Student: A phenylalanine sits in a loop on this target, with its large aromatic side chain among polar and charged neighbours. The protein is elongation factor Tu from Luteimonas, possibly just one domain of it, and the design is a 94-residue minibinder.

Target: MRADIRACVHLRAQSEGGRRSAVFNHYRPNVRFLGTDGEAVATALCALRFDAEGPVEPGSTVAAHLKCEAPVALEDGSAFVLVEGGRDVGGGVVVLPPA

Starting design: MRSFEQKFKDLEDLYVELERAFREGTLTREKLLRILEEVKEIAGEVPGMLSVIDKERGTVTFDGETYDFRNPAKSSDVALSRIQDVLAVVYRNQ

Predicted complex (target, then binder):
């Protein structure tokens, strides 16, 4: 069953080692979800849908929805890293509705 | 020569096909290379986008970067990322 996760996503600037080009809806990086100690607890390929009118540039911070191929147990504020071919291209935090 | 809208649509369709094949476990080296060949054809209509496919080595070069696609499970996120790069160039050059 697929999880639909709201998040605040930051793409690293190209000067910081991020992507050289913008991404569009259905961008599908590997997402490495982190525990409270910063250790990876799950990695999944997730499709991102951005709350933006156009392409999202490296260096941007934007609200998004993640639809991951595997269920991930998450809490509000859970951190994650976006990975392409083992390279850290960004990250973010999960934003759950108030309890 | 296809319009901006047609280039964008065709690239999105190829992206969805690649993503679906990876998700369903049906992505083969042959399907990956065919999809990348179609992406290369569309990219050839965009200035400065250079691509080369070497089927014997199992490599693809996009915009000066060379990737080994002999193991599609290890390269799917990179392949998907390269299609995003082509989409961005197409969008920028409309």
């Amino acid at each position: 069953m697929r999880a639909d996760i709201r998040a605040c996503v930051h793409l690293r600037a190209q000067s910081e080692g991020g992507r050289r080009s913008a991404v569009f809806n259905h961008y599908r990086p590997n997402v490495r979800f982190l525990g409270t100690d910063g250790e990876a607890v799950a990695t999944a390929l997730c499709a991102l849908r951005f709350d933006a009118e156009g392409p999202v540039e490296p260096g941007s911070t934007v609200a998004a929805h993640l639809k991951c191929e595997a269920p991930v147990a998450l809490e509000d504020g859970s951190a994650f890293v976006l990975v392409e071919g083992g390279r850290d291209v960004g990250g973010g935090v999960v934003v759950l509705p108030p309890a | 020569m296809r319009s901006f809208e047609q280039k964008f649509k065709d690239l999105e369709d190829l992206y969805v096909e690649l993503e679906r094949a990876f998700r369903e476990g049906t992505l083969t080296r042959e399907k990956l290379l065919r999809i990348l060949e179609e992406v290369k054809e569309i990219a050839g209509e965009v200035p400065g986008m250079l691509s080369v496919i070497d089927k014997e080595r199992g490599t693809v070069t996009f915009d000066g970067e060379t990737y080994d696609f002999r193991n599609p499970a290890k390269s799917s996120d990179v392949a998907l990322s390269r299609i995003q790069d082509v989409l961005a160039v197409v969008y920028r050059n409309q």

How is each mutation judged?

Tutor: Each round is built on the best design so far, called the reference, and compared with it. Structures and binding changes alike come from computer prediction, with nothing measured in the lab. The starting design has no reliable predicted placement on the target.

Student: Does the binder lose affinity on changing serine 81 to leucine?

Tutor: Yes, predicted affinity is lost. The mutation replaces a small hydroxyl side chain on helix 3 with a larger hydrophobic one. Neither version docks convincingly, so there are no contacts to explain the loss.

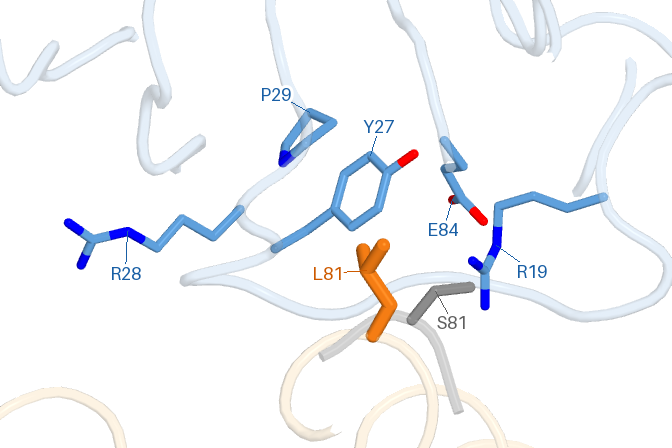
Binder serine 81 (gray) to leucine (orange), with target residues in blue, including Tyr27, Arg28 and Glu84. Only one of the repeated predictions is pictured each time, with dashes for its possible hydrogen bonds; the description keeps to bonds found in a majority of the models.

Student: Does tyrosine 91 to isoleucine make a stronger binder than the reference?

Tutor: No, it is predicted to be weaker. Helix 3 trades an aromatic ring and its hydroxyl for a branched aliphatic group, and the placement stays uncertain.

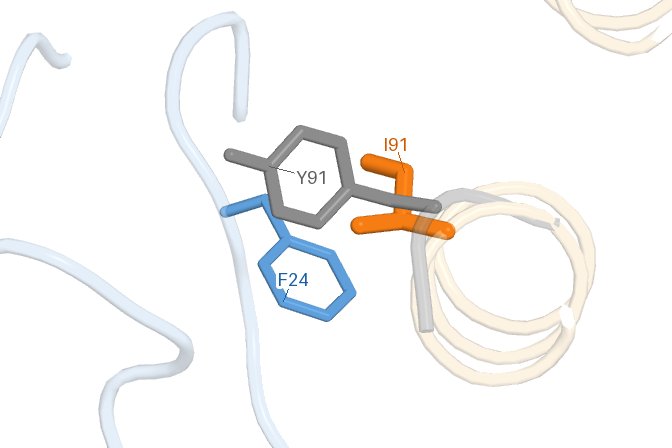
Binder tyrosine 91 to isoleucine, with target Phe24 and the old binder laid onto the new pose.

Student: Is alanine 88 to glutamate a gain, a loss or neutral for binding?

Tutor: A predicted loss. It adds length and negative charge on helix 3, but with no dependable pose, what that charge meets is unknown.

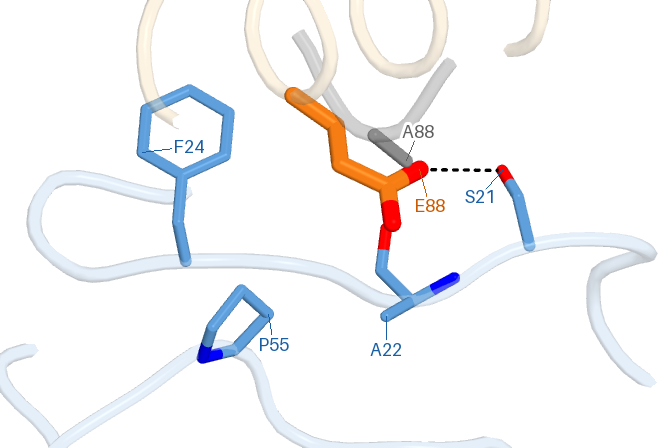
Binder alanine 88 to glutamate, with target Ser21, Ala22, Phe24 and Pro55.

Student: Take tyrosine 15 to lysine, glutamate 19 to arginine and aspartate 77 to glutamate together. Is that a better binder?

Tutor: No, it is modelled as a poorer one. Helix 1 loses a ring and an acid in exchange for two positive charges, while an acid on helix 3 grows longer. No clear pose emerges, and the three effects cannot be separated.

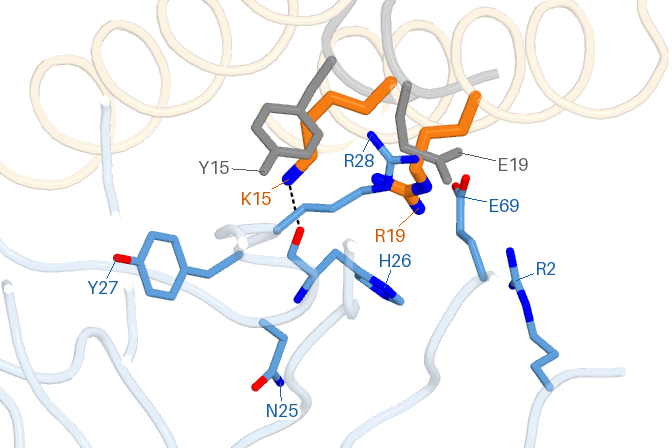
Binder tyrosine 15 to lysine and glutamate 19 to arginine, with target residues including His26, Arg28 and Glu69.

Student: Summarise what alanine 88 to leucine does to binding.

Tutor: Predicted binding is reduced. A hydrophobic and a charged replacement have now both fared worse at this helix 3 position. Size could be the common problem, though the docking is too uncertain to show it.

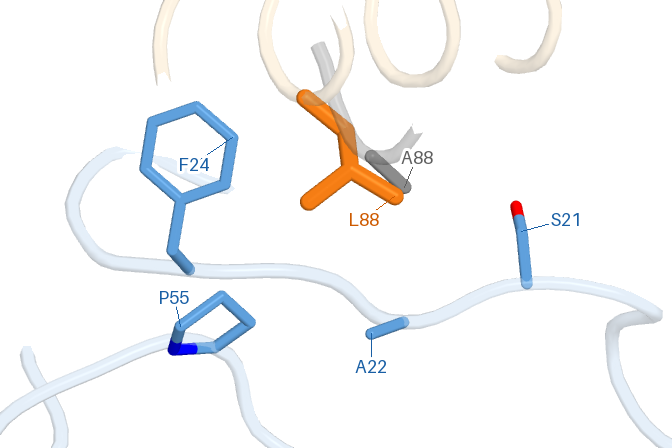
Binder alanine 88 to leucine, with target Ser21, Ala22, Phe24 and Pro55.

Student: Does arginine 82 to glutamate damage the interface?

Tutor: Yes, binding is expected to suffer. This reverses a charge on helix 3, but neither version sits definitely enough on the target to identify a partner for it.

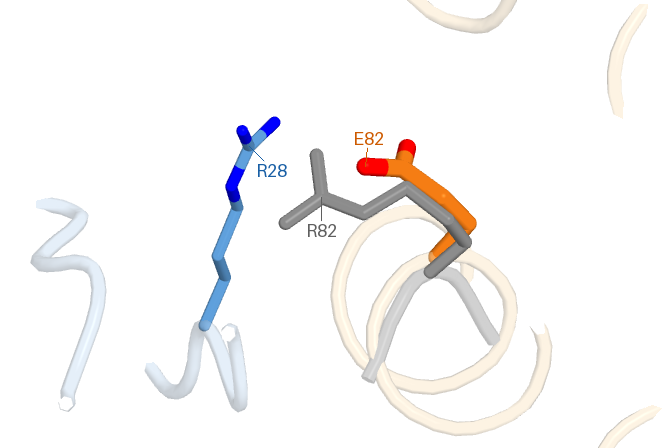
Binder arginine 82 to glutamate, with target Arg28 and the old binder laid onto the new pose.

Student: Is affinity lost with tyrosine 15 to phenylalanine?

Tutor: Yes, computed affinity falls. The ring on helix 1 stays and only its hydroxyl goes. That removes a possible hydrogen-bonding group, although the unsettled pose cannot confirm this as the cause. The starting design remains the reference.

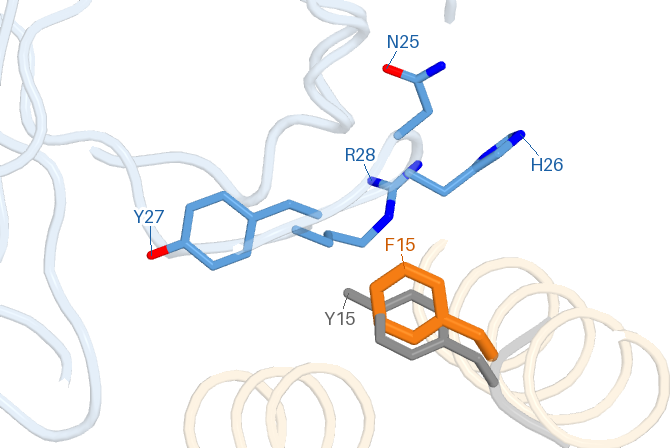
Binder tyrosine 15 to phenylalanine, with target Asn25, His26, Tyr27 and Arg28.

Student: Is the binder stronger with phenylalanine 22 to aspartate, arginine 23 to histidine and serine 81 to leucine together?

Tutor: Yes, it is predicted to be far stronger, and it now takes a well-defined position. On helix 1, binder Asp22 forms a salt bridge with target Arg28, and binder His23 hydrogen-bonds to target Glu69. On helix 3, binder Leu81 rests against target Tyr27 and Glu84.

The chemistry is plausible: an acid complements arginine's charge, histidine can donate a hydrogen bond to a carboxylate, and leucine offers nonpolar surface to a ring. Still, no single mutation earns the credit. Leucine alone fared worse earlier, which suggests that any benefit from it depends on one or both helix 1 changes. All three go into the new reference.

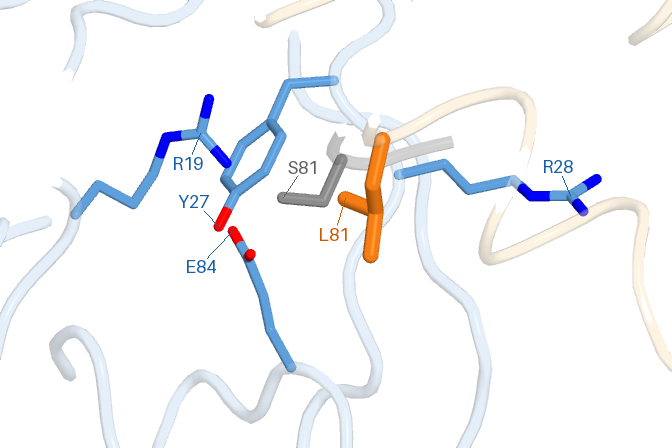
Binder serine 81 to leucine, with target Arg19, Tyr27, Arg28 and Glu84.

Student: How would you label leucine 87 to arginine: gain, loss or neutral?

Tutor: A loss in predicted binding. Both side chains reach from helix 3 to target Phe24, the loop phenylalanine you mention. Arginine keeps the contact, but its flexible, charged side chain probably suits the ring less well than a compact hydrophobic one. Leucine stays.

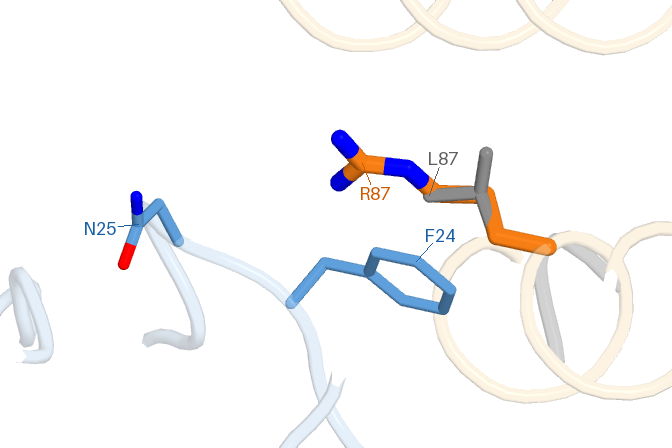
Binder leucine 87 to arginine, with target Phe24 and Asn25.

Student: Does phenylalanine 8 to methionine give a better binder than the reference?

Tutor: Yes, it is the better binder in the prediction. This helix 1 position lies against target Phe24 before and after. Flexible methionine may fit around the ring more comfortably than another rigid ring does, though the unchanged partner leaves that an inference. Met8 is carried forward.

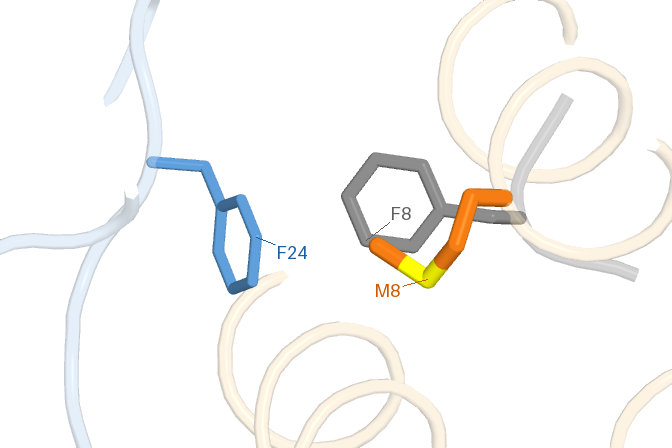
Binder phenylalanine 8 to methionine, with target Phe24.

Student: What is the consequence for binding of leucine 81 to isoleucine?

Tutor: Greatly reduced binding is predicted. Binder Leu81 nestles against target Tyr27 and Glu84, whereas the variant has no trustworthy placement. The two side chains are isomers, so shape is a likely cause: isoleucine branches next to the backbone, which changes its packing and suits a helix less well. The reference keeps leucine.

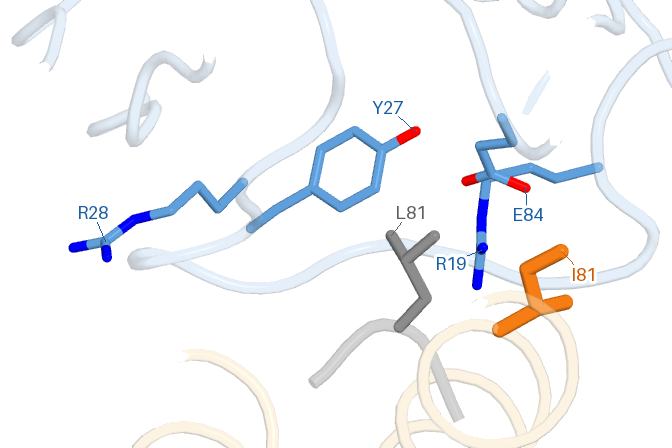
Binder leucine 81 to isoleucine, with target Arg19, Tyr27, Arg28 and Glu84.

Student: Does phenylalanine 69 to tyrosine harm the interface?

Tutor: No, it is predicted to benefit binding. This binder loop residue makes no consistent contact with the target in either form. Elsewhere, target Arg20 gains a backbone hydrogen bond with binder Asp63 and a salt bridge with binder Glu65. The added hydroxyl may act indirectly, adjusting how that nearby stretch is held. Tyr69 joins the reference.

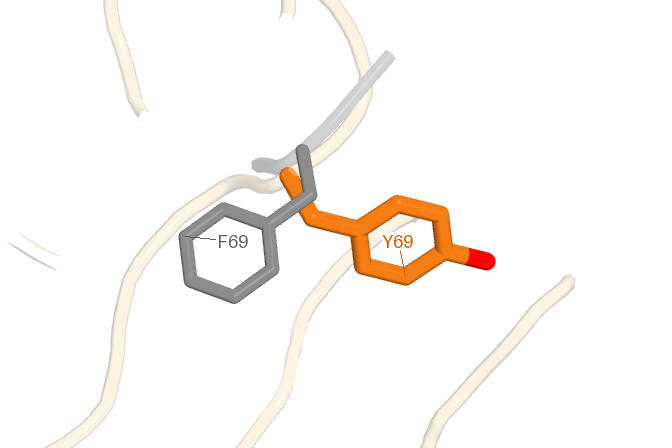
Binder phenylalanine 69 to tyrosine, with no target residue near enough to be drawn.

Student: Does glutamate 19 to threonine cost affinity?

Tutor: Yes, a great deal of predicted affinity is lost. Binder Glu19, on helix 1, hydrogen-bonds to target His26, and with threonine the whole docking becomes uncertain. Threonine can form hydrogen bonds too, but it is uncharged and probably too short to make this one.

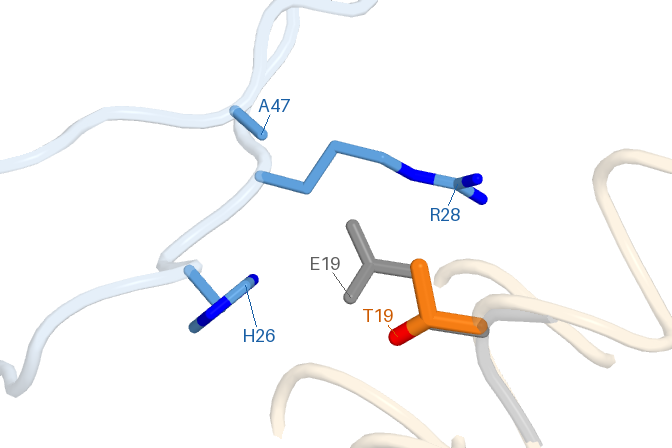
Binder glutamate 19 to threonine, laid onto the earlier design's pose, with target His26, Arg28 and Ala47.

Student: Do leucine 81 to phenylalanine, glutamine 84 to methionine and alanine 88 to isoleucine together make a stronger binder?

Tutor: No, a far weaker one by prediction, with no settled pose. All three are on helix 3. In the reference, binder Leu81 meets target Tyr27 and Glu84, and binder Ala88 just grazes target Ser21, Ala22 and Phe24. Binder Gln84 lies against target Phe24 and Tyr27 and hydrogen-bonds to the backbone of that phenylalanine. Methionine lacks the amide for this bond, and the other two mutations add bulk. Any of them could be responsible.

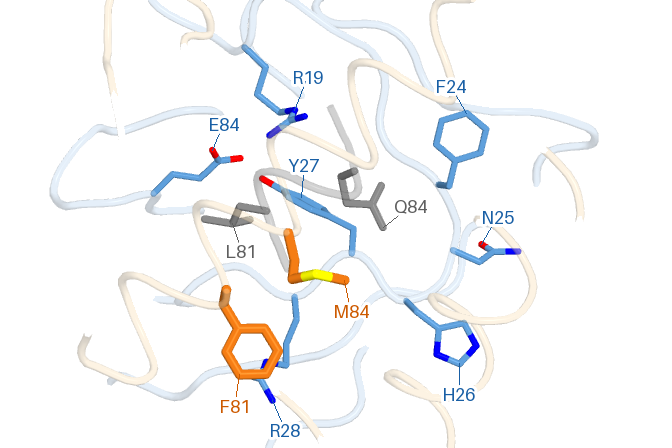
Binder glutamine 84 to methionine and leucine 81 to phenylalanine, laid onto the earlier design's pose, with target residues including Phe24, Tyr27 and Glu84.

Student: Gain, loss or neutral for glutamate 19 to aspartate?

Tutor: A large computed loss. The binder's acid gives up its hydrogen bond to target His26 and forms a salt bridge with target Arg28, which binder Asp22 already engages in the reference. The charge is the same, but the side chain is a carbon shorter. Together with the threonine result, this suggests that reaching His26 matters, and that a new salt bridge need not repay a lost contact.

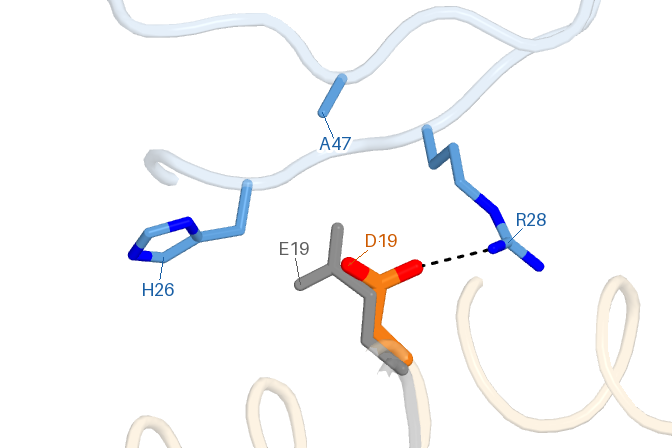
Binder glutamate 19 to aspartate, with target His26, Arg28 and Ala47.

Student: Is the leucine 87 to phenylalanine version a better binder?

Tutor: No, it is predicted to be much poorer. Both residues touch target Phe24, so the contacts alone do not explain it. Since arginine also fares worse here, leucine's size and shape may count for more than hydrophobicity alone.

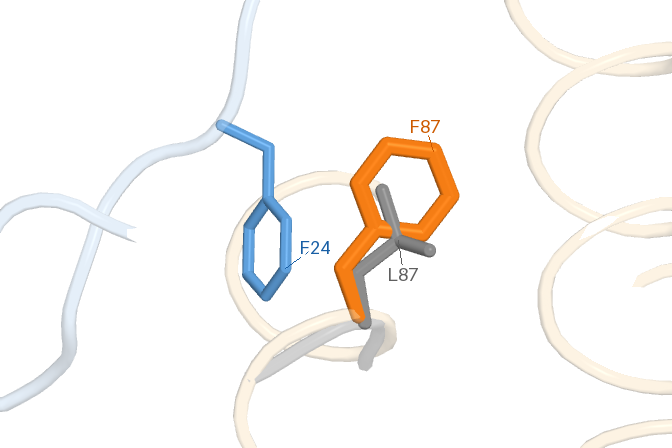
Binder leucine 87 to phenylalanine, with target Phe24.

Student: Sum up the effect of alanine 88 to valine.

Tutor: Modelled binding is sharply reduced. Binder Ala88 only brushes target Ser21, Ala22 and Phe24, yet with valine the binder no longer docks reliably. Every larger residue tried here, alone or in combination, comes with a worse result. A small side chain may be what lets helix 3 approach the target loop, so light contact need not mean spare room.

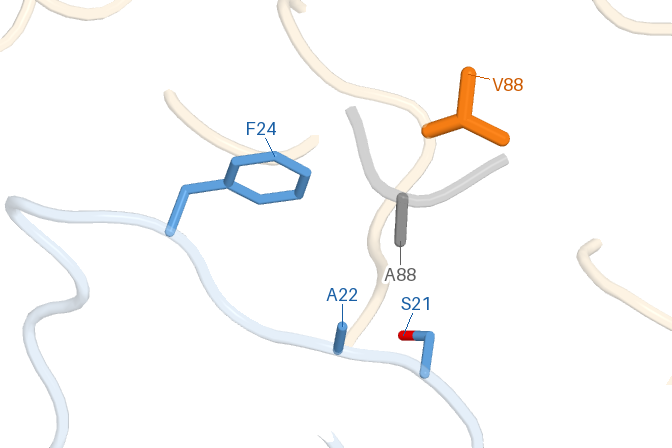
Binder alanine 88 to valine, laid onto the earlier design's pose, with target Ser21, Ala22 and Phe24.

Student: Would leucine 80 to aspartate damage the interface?

Tutor: Yes, binding is expected to suffer badly. Binder Leu80, on helix 3, has only a glancing contact with target Arg28. An acid might seem a good match for that arginine, but the variant loses its defined placement. Aspartate is a poor helix former, and removing leucine may also disturb the binder's own packing. The contacts do not settle the cause.

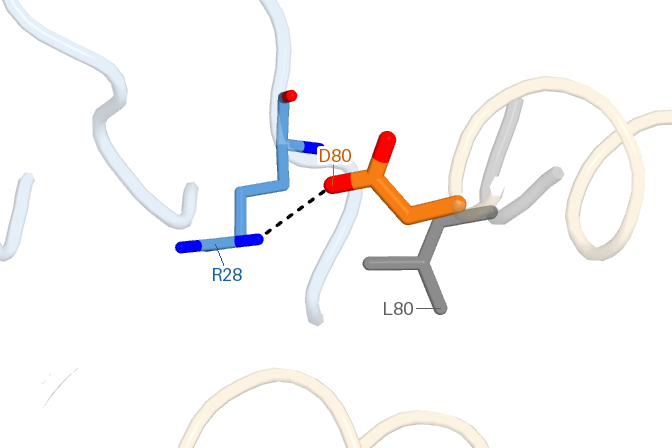
Binder leucine 80 to aspartate, with target Arg28.

Student: Which design comes out best overall?

Tutor: The one carrying phenylalanine 8 to methionine, phenylalanine 22 to aspartate, arginine 23 to histidine, phenylalanine 69 to tyrosine and serine 81 to leucine. It is predicted to bind far better than the start, and its interface is modelled with confidence.

Final design: MRSFEQKMKDLEDLYVELERADHEGTLTREKLLRILEEVKEIAGEVPGMLSVIDKERGTVTFDGETYDYRNPAKSSDVALLRIQDVLAVVYRNQ

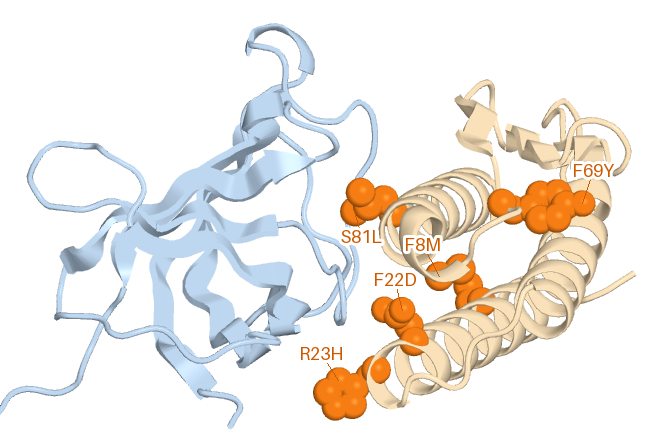
The whole final complex, with the target pale blue, the binder pale orange and the side chains that differ from the start as orange spheres.

Student: What does this target want from a binder?

Tutor: The predictions favor closely fitted packing around target Phe24 and Tyr27. Binder Met8, Leu87 and Tyr91 gather around Phe24, with Tyr91 also meeting target Pro55. Binder Leu81 lies against Tyr27, while binder Gln84 touches both rings and offers its amide to the target backbone.

Around that patch, they favor polar partners of suitable length. Target His26 hydrogen-bonds with binder Glu19 and, through its backbone, with binder Tyr15. Binder His23 pairs with target Glu69. Acids meet the target's arginines: binder Asp22 at Arg28, Asp63 and Glu65 at Arg20, and Asp85 at Arg19. Binder Arg82 bridges to target Glu84, though it also sits near the like charge of target Arg19. Several of these contacts are never tested individually in the docked design, so their separate worth is uncertain. Away from direct contact, tyrosine is favored over phenylalanine at binder position 69.

On the binder, the predictions argue against shortening Glu19, enlarging Ala88, putting aspartate in place of Leu80, swapping Leu81 for isoleucine, or replacing Leu87 with arginine or phenylalanine. They favor keeping reach and shape at these positions, even over substitutes with the same charge or similar hydrophobicity.